The target is a bacterial GIY-YIG domain-containing protein.

Target sequence: MSINIGSYHAEGPFGNENNLQARSGVYVILGRHSTASTWNVVDVGESQNIRERVSNHDRAPCWCGQLSVAAIYADAHNRMLIERQLRAEFNPPCGLI

Starting minibinder: MKEIKFKRKDKNPTKIITAKKEGNLFILIADGKGKNIFEVSEEQAIKILAYYQDKDEKEVKKLLKKL

All structures and outcomes here are computed predictions, and none has been confirmed by experiment.

Problem: In the first trial, the binder takes G to M at position 32, E to Q at 39, E to M at 43 and Y to G at 51. Is it predicted to bind worse?

Solution: Yes, far worse, with no reliable placement on the target. The binder's helical Y51 lies against the target's P61, C62, C94, L96 and I97, while the other positions contribute little contact. Losing that ring is the likeliest cause, though the changes aren't separated.

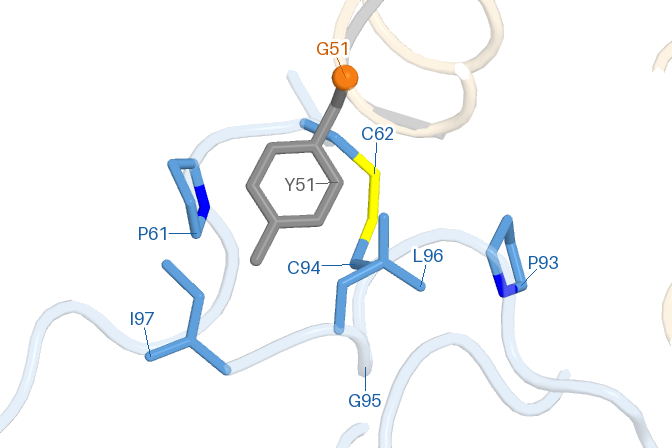
Y to G at position 51, overlaid on the earlier pose near target P61, C62 and C94, with the old side chain gray, the new orange and the target blue. Only one of the repeated predictions is pictured each time, with dashes for its possible hydrogen bonds; some don't hold up in repeat predictions, and the text doesn't count them.

Problem: What is the net predicted effect of G to H at position 34, N to F at 36, I to H at 37 and I to D at 48?

Solution: A large loss, and no convincing complex. The binder's N36 hydrogen-bonds to the backbone of target V41 and F90, which a phenylalanine side chain cannot do. Aspartate also brings charge to where binder I48 meets the target's nonpolar C62, W63 and P93. Either could be responsible.

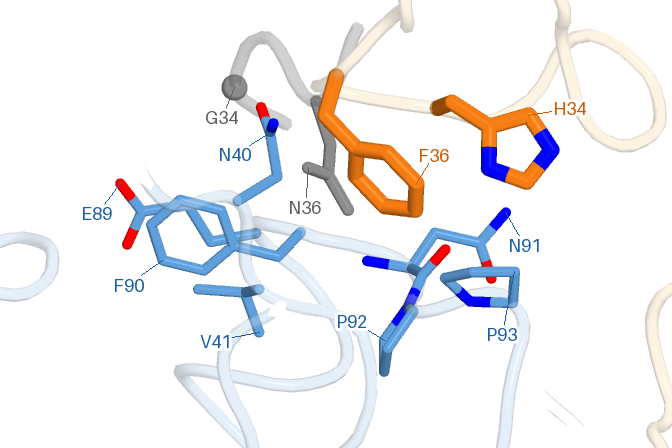
N to F at position 36 and G to H at 34, with target V41, E89 and F90.

Problem: Is modelled binding tighter or looser after N to L at position 36 alone?

Solution: Much looser, with the binder's position uncertain. Leucine is about the size of asparagine but lacks its amide. This strand position therefore seems to depend on hydrogen bonds to the target backbone, and filling the space is not enough.

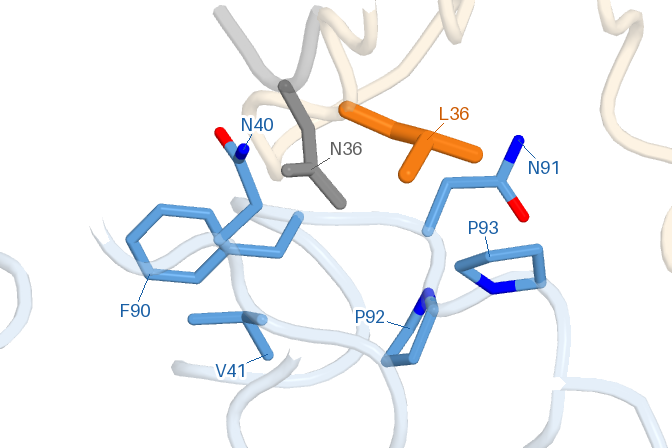
N to L at position 36, overlaid on the earlier pose near target V41 and F90.

Problem: With R to K at position 8, I to V at 17, A to G at 30 and I to T at 37, how does predicted binding stack up against the starting design?

Solution: Far behind, without a dependable pose. Binder R8, I17 and A30 rest against target L96, P93 and N91 respectively, and I37 grazes target N40. Every replacement is smaller, so modest losses of packing may add up.

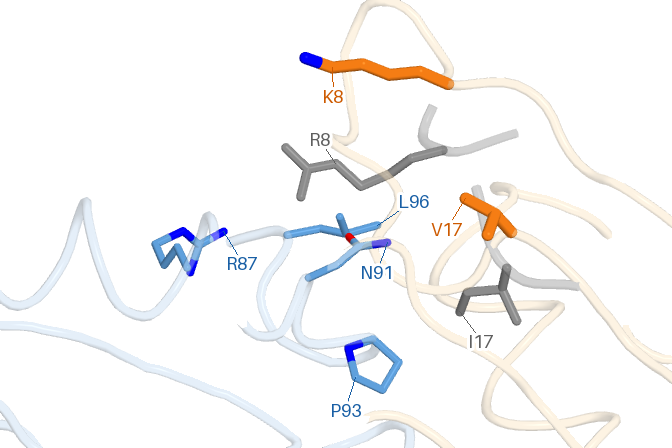
R to K at position 8 and I to V at 17, overlaid on the earlier pose near target R87, P93 and L96.

Problem: Is the variant with K to M at position 33 expected to bind worse?

Solution: No, about equally, so the starting design remains the best design so far. The binder's K33 sits in a loop and bonds backbone to backbone with target E89. Methionine keeps no consistent contact, suggesting that this bond matters little here.

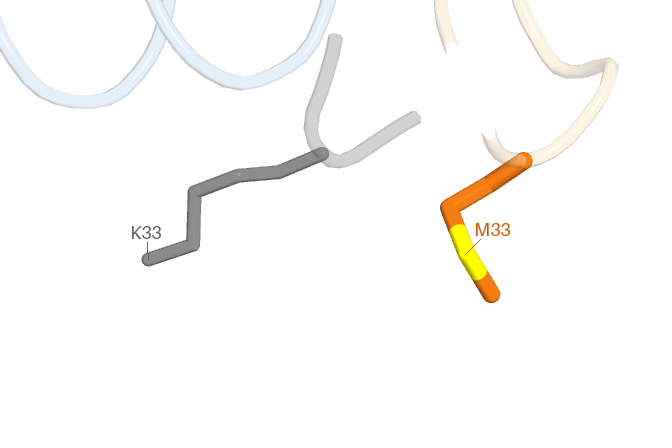
K to M at position 33, with the old binder overlaid on the new pose.

Problem: What does D to L at position 31 do to predicted binding overall?

Solution: It gives a net gain and is carried forward. Both residues at this strand position hydrogen-bond through their backbone to target N91. The new contacts appear elsewhere: binder Y51 reaches target P93, and binder Y52 reaches target L96. Leucine suits strands better than aspartate and may steady the fold, though the local contacts don't explain the gain.

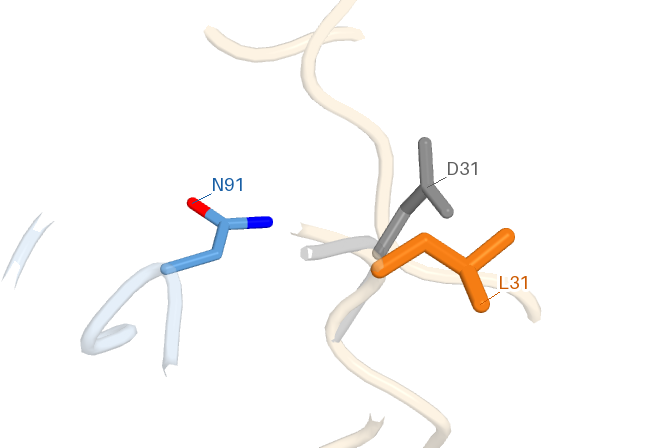
D to L at position 31, beside target N91.

Problem: Is predicted binding tighter or looser after I to T at position 16, S to P at 41, Y to H at 51 and Q to A at 53?

Solution: Tighter, and these changes join L31 in the best design so far. Binder T16 keeps the backbone bond to target N91, and position 53 stays off the interface. In a binder loop, P41 settles against target H33, which serine only brushed.

Binder H51 covers less surface than tyrosine but holds on to target C62 and C94, and its hydrogen bond goes to the backbone of G95 instead of C94. Binder E43 and Q44 gain contacts with target C64 and H33 respectively, while contacts with target L96 disappear. No single change can claim the credit.

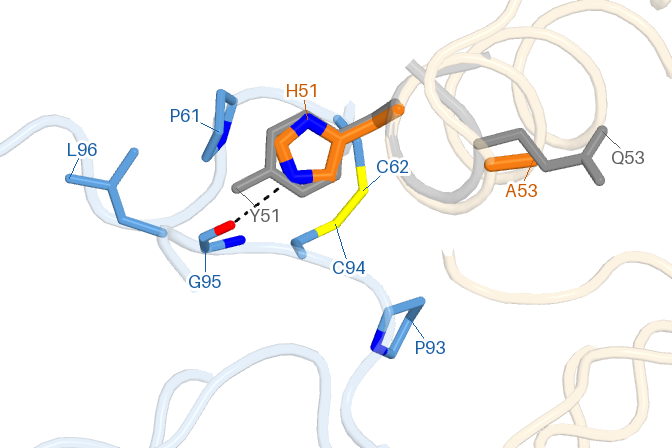
Y to H at position 51 and Q to A at 53, with target C62, C94 and G95.

Problem: How does F to Y at position 38 compare with the best design so far in predicted binding?

Solution: It falls far behind. The binder's F38 projects from a strand into the target's N40, V42, W63 and P93. Tyrosine loses V42 and P93, and nearby binder N36 loses its bond to the target's F90 backbone. This largely nonpolar site probably has no good place for the hydroxyl.

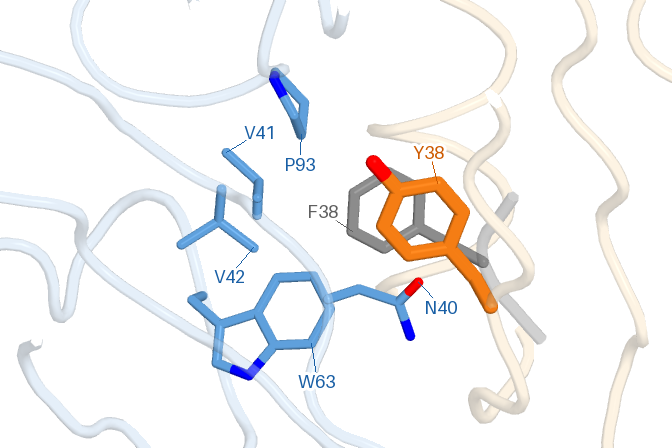
F to Y at position 38, with target N40, V42, W63 and P93.

Problem: Is a variant with I to L at position 17, G to S at 34, N to R at 36 and F to H at 38 predicted to bind worse?

Solution: Yes, much worse, and it finds no credible pose. A long arginine replaces the binder's compact amide at 36, and a polar ring replaces phenylalanine at 38. Both positions are already sensitive individually, making them the main suspects.

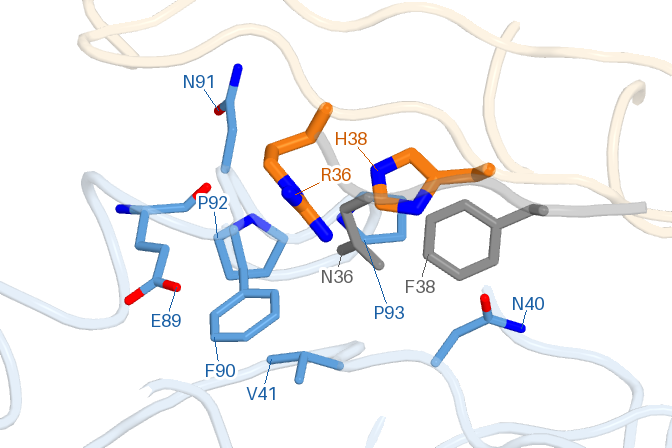
F to H at position 38 and N to R at 36, with target V41, F90 and P93.

Problem: What is the net computed effect on binding of R to A at position 8, L to F at 31, K to N at 33 and P to Y at 41?

Solution: A net loss. Binder positions 31 and 33 keep their backbone bonds, to target N91 and A88 respectively. However, binder A8 no longer reaches target I97, and Y41 leaves target H33. Binder Q44 also loses H33, and I48 loses target C62. Alanine removes a positive charge near target R87, but any benefit is apparently outweighed.

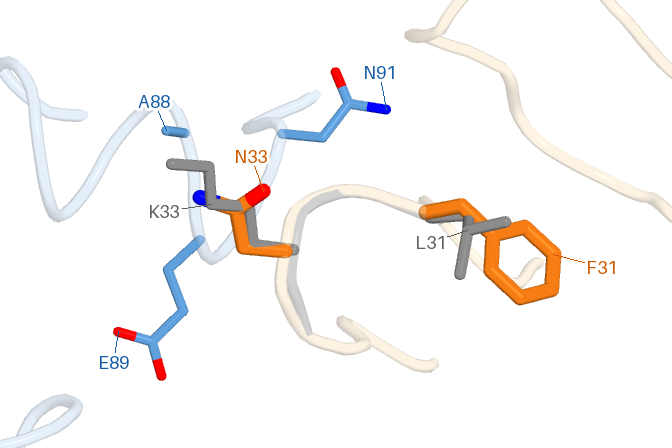
K to N at position 33 and L to F at 31, with target A88, E89 and N91.

Problem: Should we expect tighter or looser binding after L to G at position 31, K to Y at 33, F to H at 38 and K to V at 47?

Solution: The prediction is far looser, with no settled arrangement. Histidine again displaces the binder's F38, glycine may loosen the strand that bonds to target N91, and valine shortens a helical side chain lying along target C62 and C64. Their separate effects are unknown.

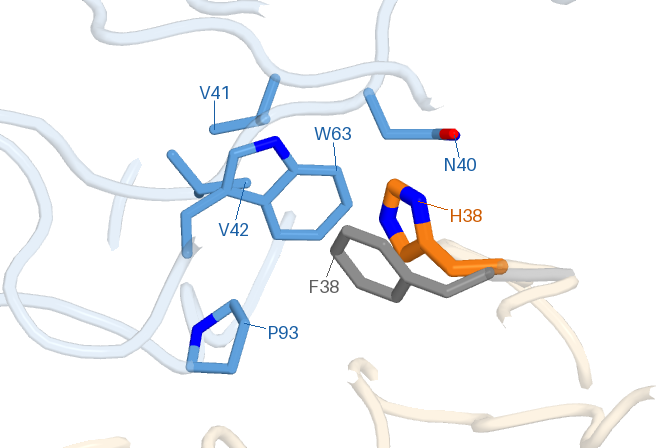
F to H at position 38, overlaid on the earlier pose near target V42, W63 and P93.

Problem: Where does G to T at position 34 stand against the best design so far in modelled binding?

Solution: Roughly level, so glycine stays. Threonine preserves the binder loop's backbone bond to target E89 and adds packing and another hydrogen bond there. Binder K33 also engages E89. These extra contacts bring no clear benefit.

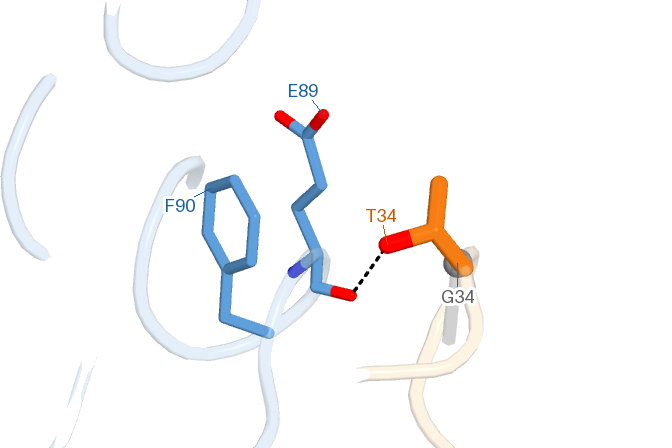
G to T at position 34, with target E89 and F90.

Problem: Is the binder predicted to do worse with R to M at position 8, K to Y at 15, L to F at 31 and E to G at 43?

Solution: Yes, far worse, and its placement is unreliable. Binder R8, K15 and E43 touch target I97, N91 and C64 respectively. Tyrosine might crowd N91, and glycine might weaken the binder's helix, but the cause is unresolved.

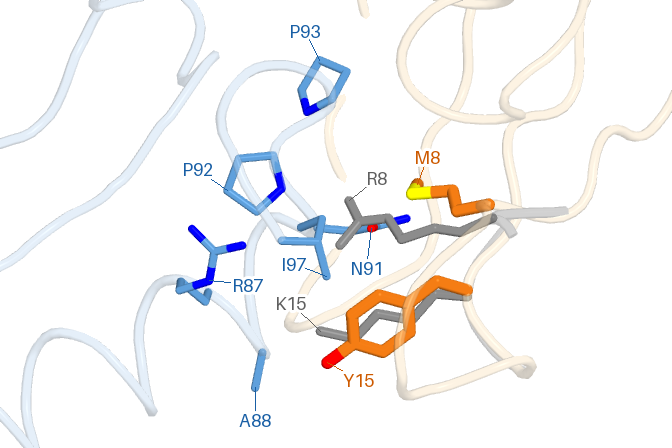
R to M at position 8 and K to Y at 15, overlaid on the earlier pose near target R87, N91 and I97.

Problem: What is the net result for predicted binding of F to L at position 38?

Solution: A large loss, leaving no trustworthy pose. Leucine is nonpolar but lacks the broad, flat ring. Taken with tyrosine, this suggests that the site around target V42, W63 and P93 selects for shape as well as hydrophobicity.

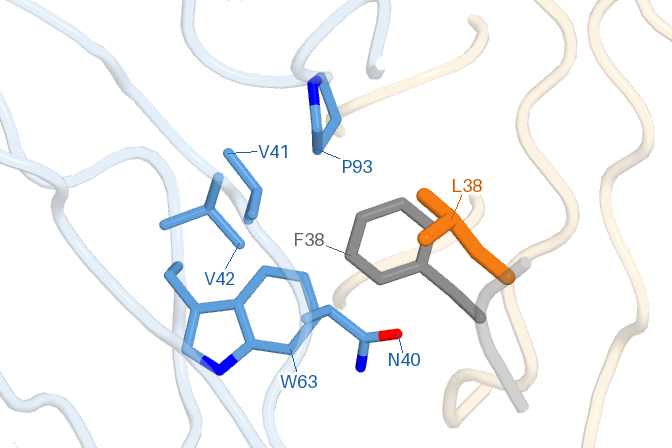
F to L at position 38, with target V42, W63 and P93.

Problem: Is computed binding tighter or looser after K to A at position 15?

Solution: Much looser. The binder's K15 reaches from a loop to lie against target N91, and alanine falls short. Binder I48 also loses target C62. The long side chain may help seat the whole binder, though the lost contacts seem modest for so large an effect.

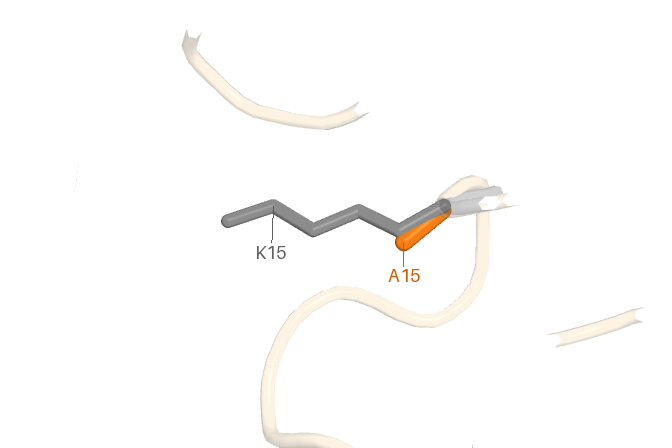
K to A at position 15, with the old binder overlaid on the new pose.

Problem: How does predicted binding with E to T at position 3 measure up to the best design so far?

Solution: About level, and the change is not kept. Neither residue makes lasting contact from this spot near the binder's N-terminus, which probably explains the indifference.

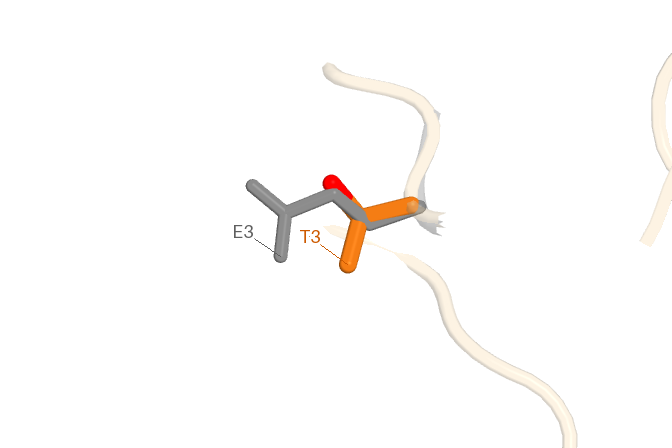
E to T at position 3, with no target residue close enough to draw.

Problem: Is a variant with A to G at position 30, K to Y at 33, V to Y at 40 and E to K at 43 expected to bind worse?

Solution: Yes, far worse, with no well-defined complex. Binder V40 fits against target H33 and W63, where tyrosine may be too bulky. Glycine also removes the methyl group that binder A30 sets against target N91. Neither explanation is tested alone.

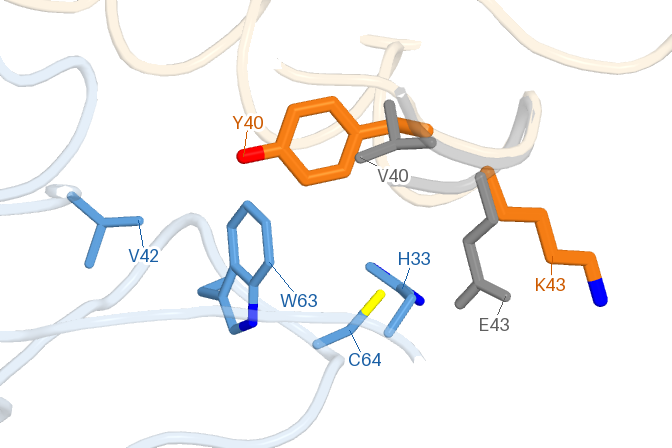
V to Y at position 40 and E to K at 43, overlaid on the earlier pose near target H33, W63 and C64.

The best design overall carries T16, L31, P41, H51 and A53. It is predicted to bind far better than the starting design, with a confidently modelled interface.

Final sequence: MKEIKFKRKDKNPTKTITAKKEGNLFILIALGKGKNIFEVPEEQAIKILAHYADKDEKEVKKLLKKL

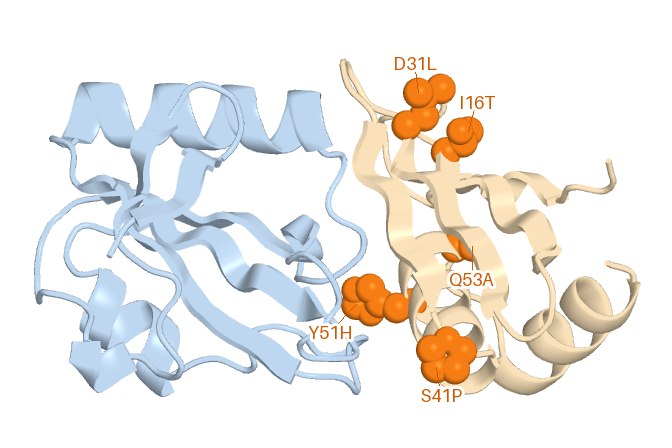
The final complex, with the target pale blue, the binder pale orange and the changed side chains as orange spheres.

The predictions favor a binder with phenylalanine at 38 against target V42, W63 and P93, asparagine at 36 bonding to the backbone of target V41 and F90, and a long lysine at 15 against target N91. These have the strongest support from single changes, along with leucine over aspartate at 31. Binder positions 16 and 31 also offer backbone bonds to target N91.

With less direct evidence, the predictions favor compact V40 and P41 beside target H33, and a helix presenting Q44 to bond with the target backbone at C62, C64 and G65. That helix also supplies nonpolar I48 against target W63 and P93, a ring at 51 against target C62 and C94, and Y52 to bond with target N91.

They disfavor a hydroxyl or the loss of the ring at 38, a nonpolar substitute at 36, and shortening 15 to alanine. New glycines at contact positions appear only in poorer variants, although never alone, while the single changes at 3, 33 and 34 make little predicted difference.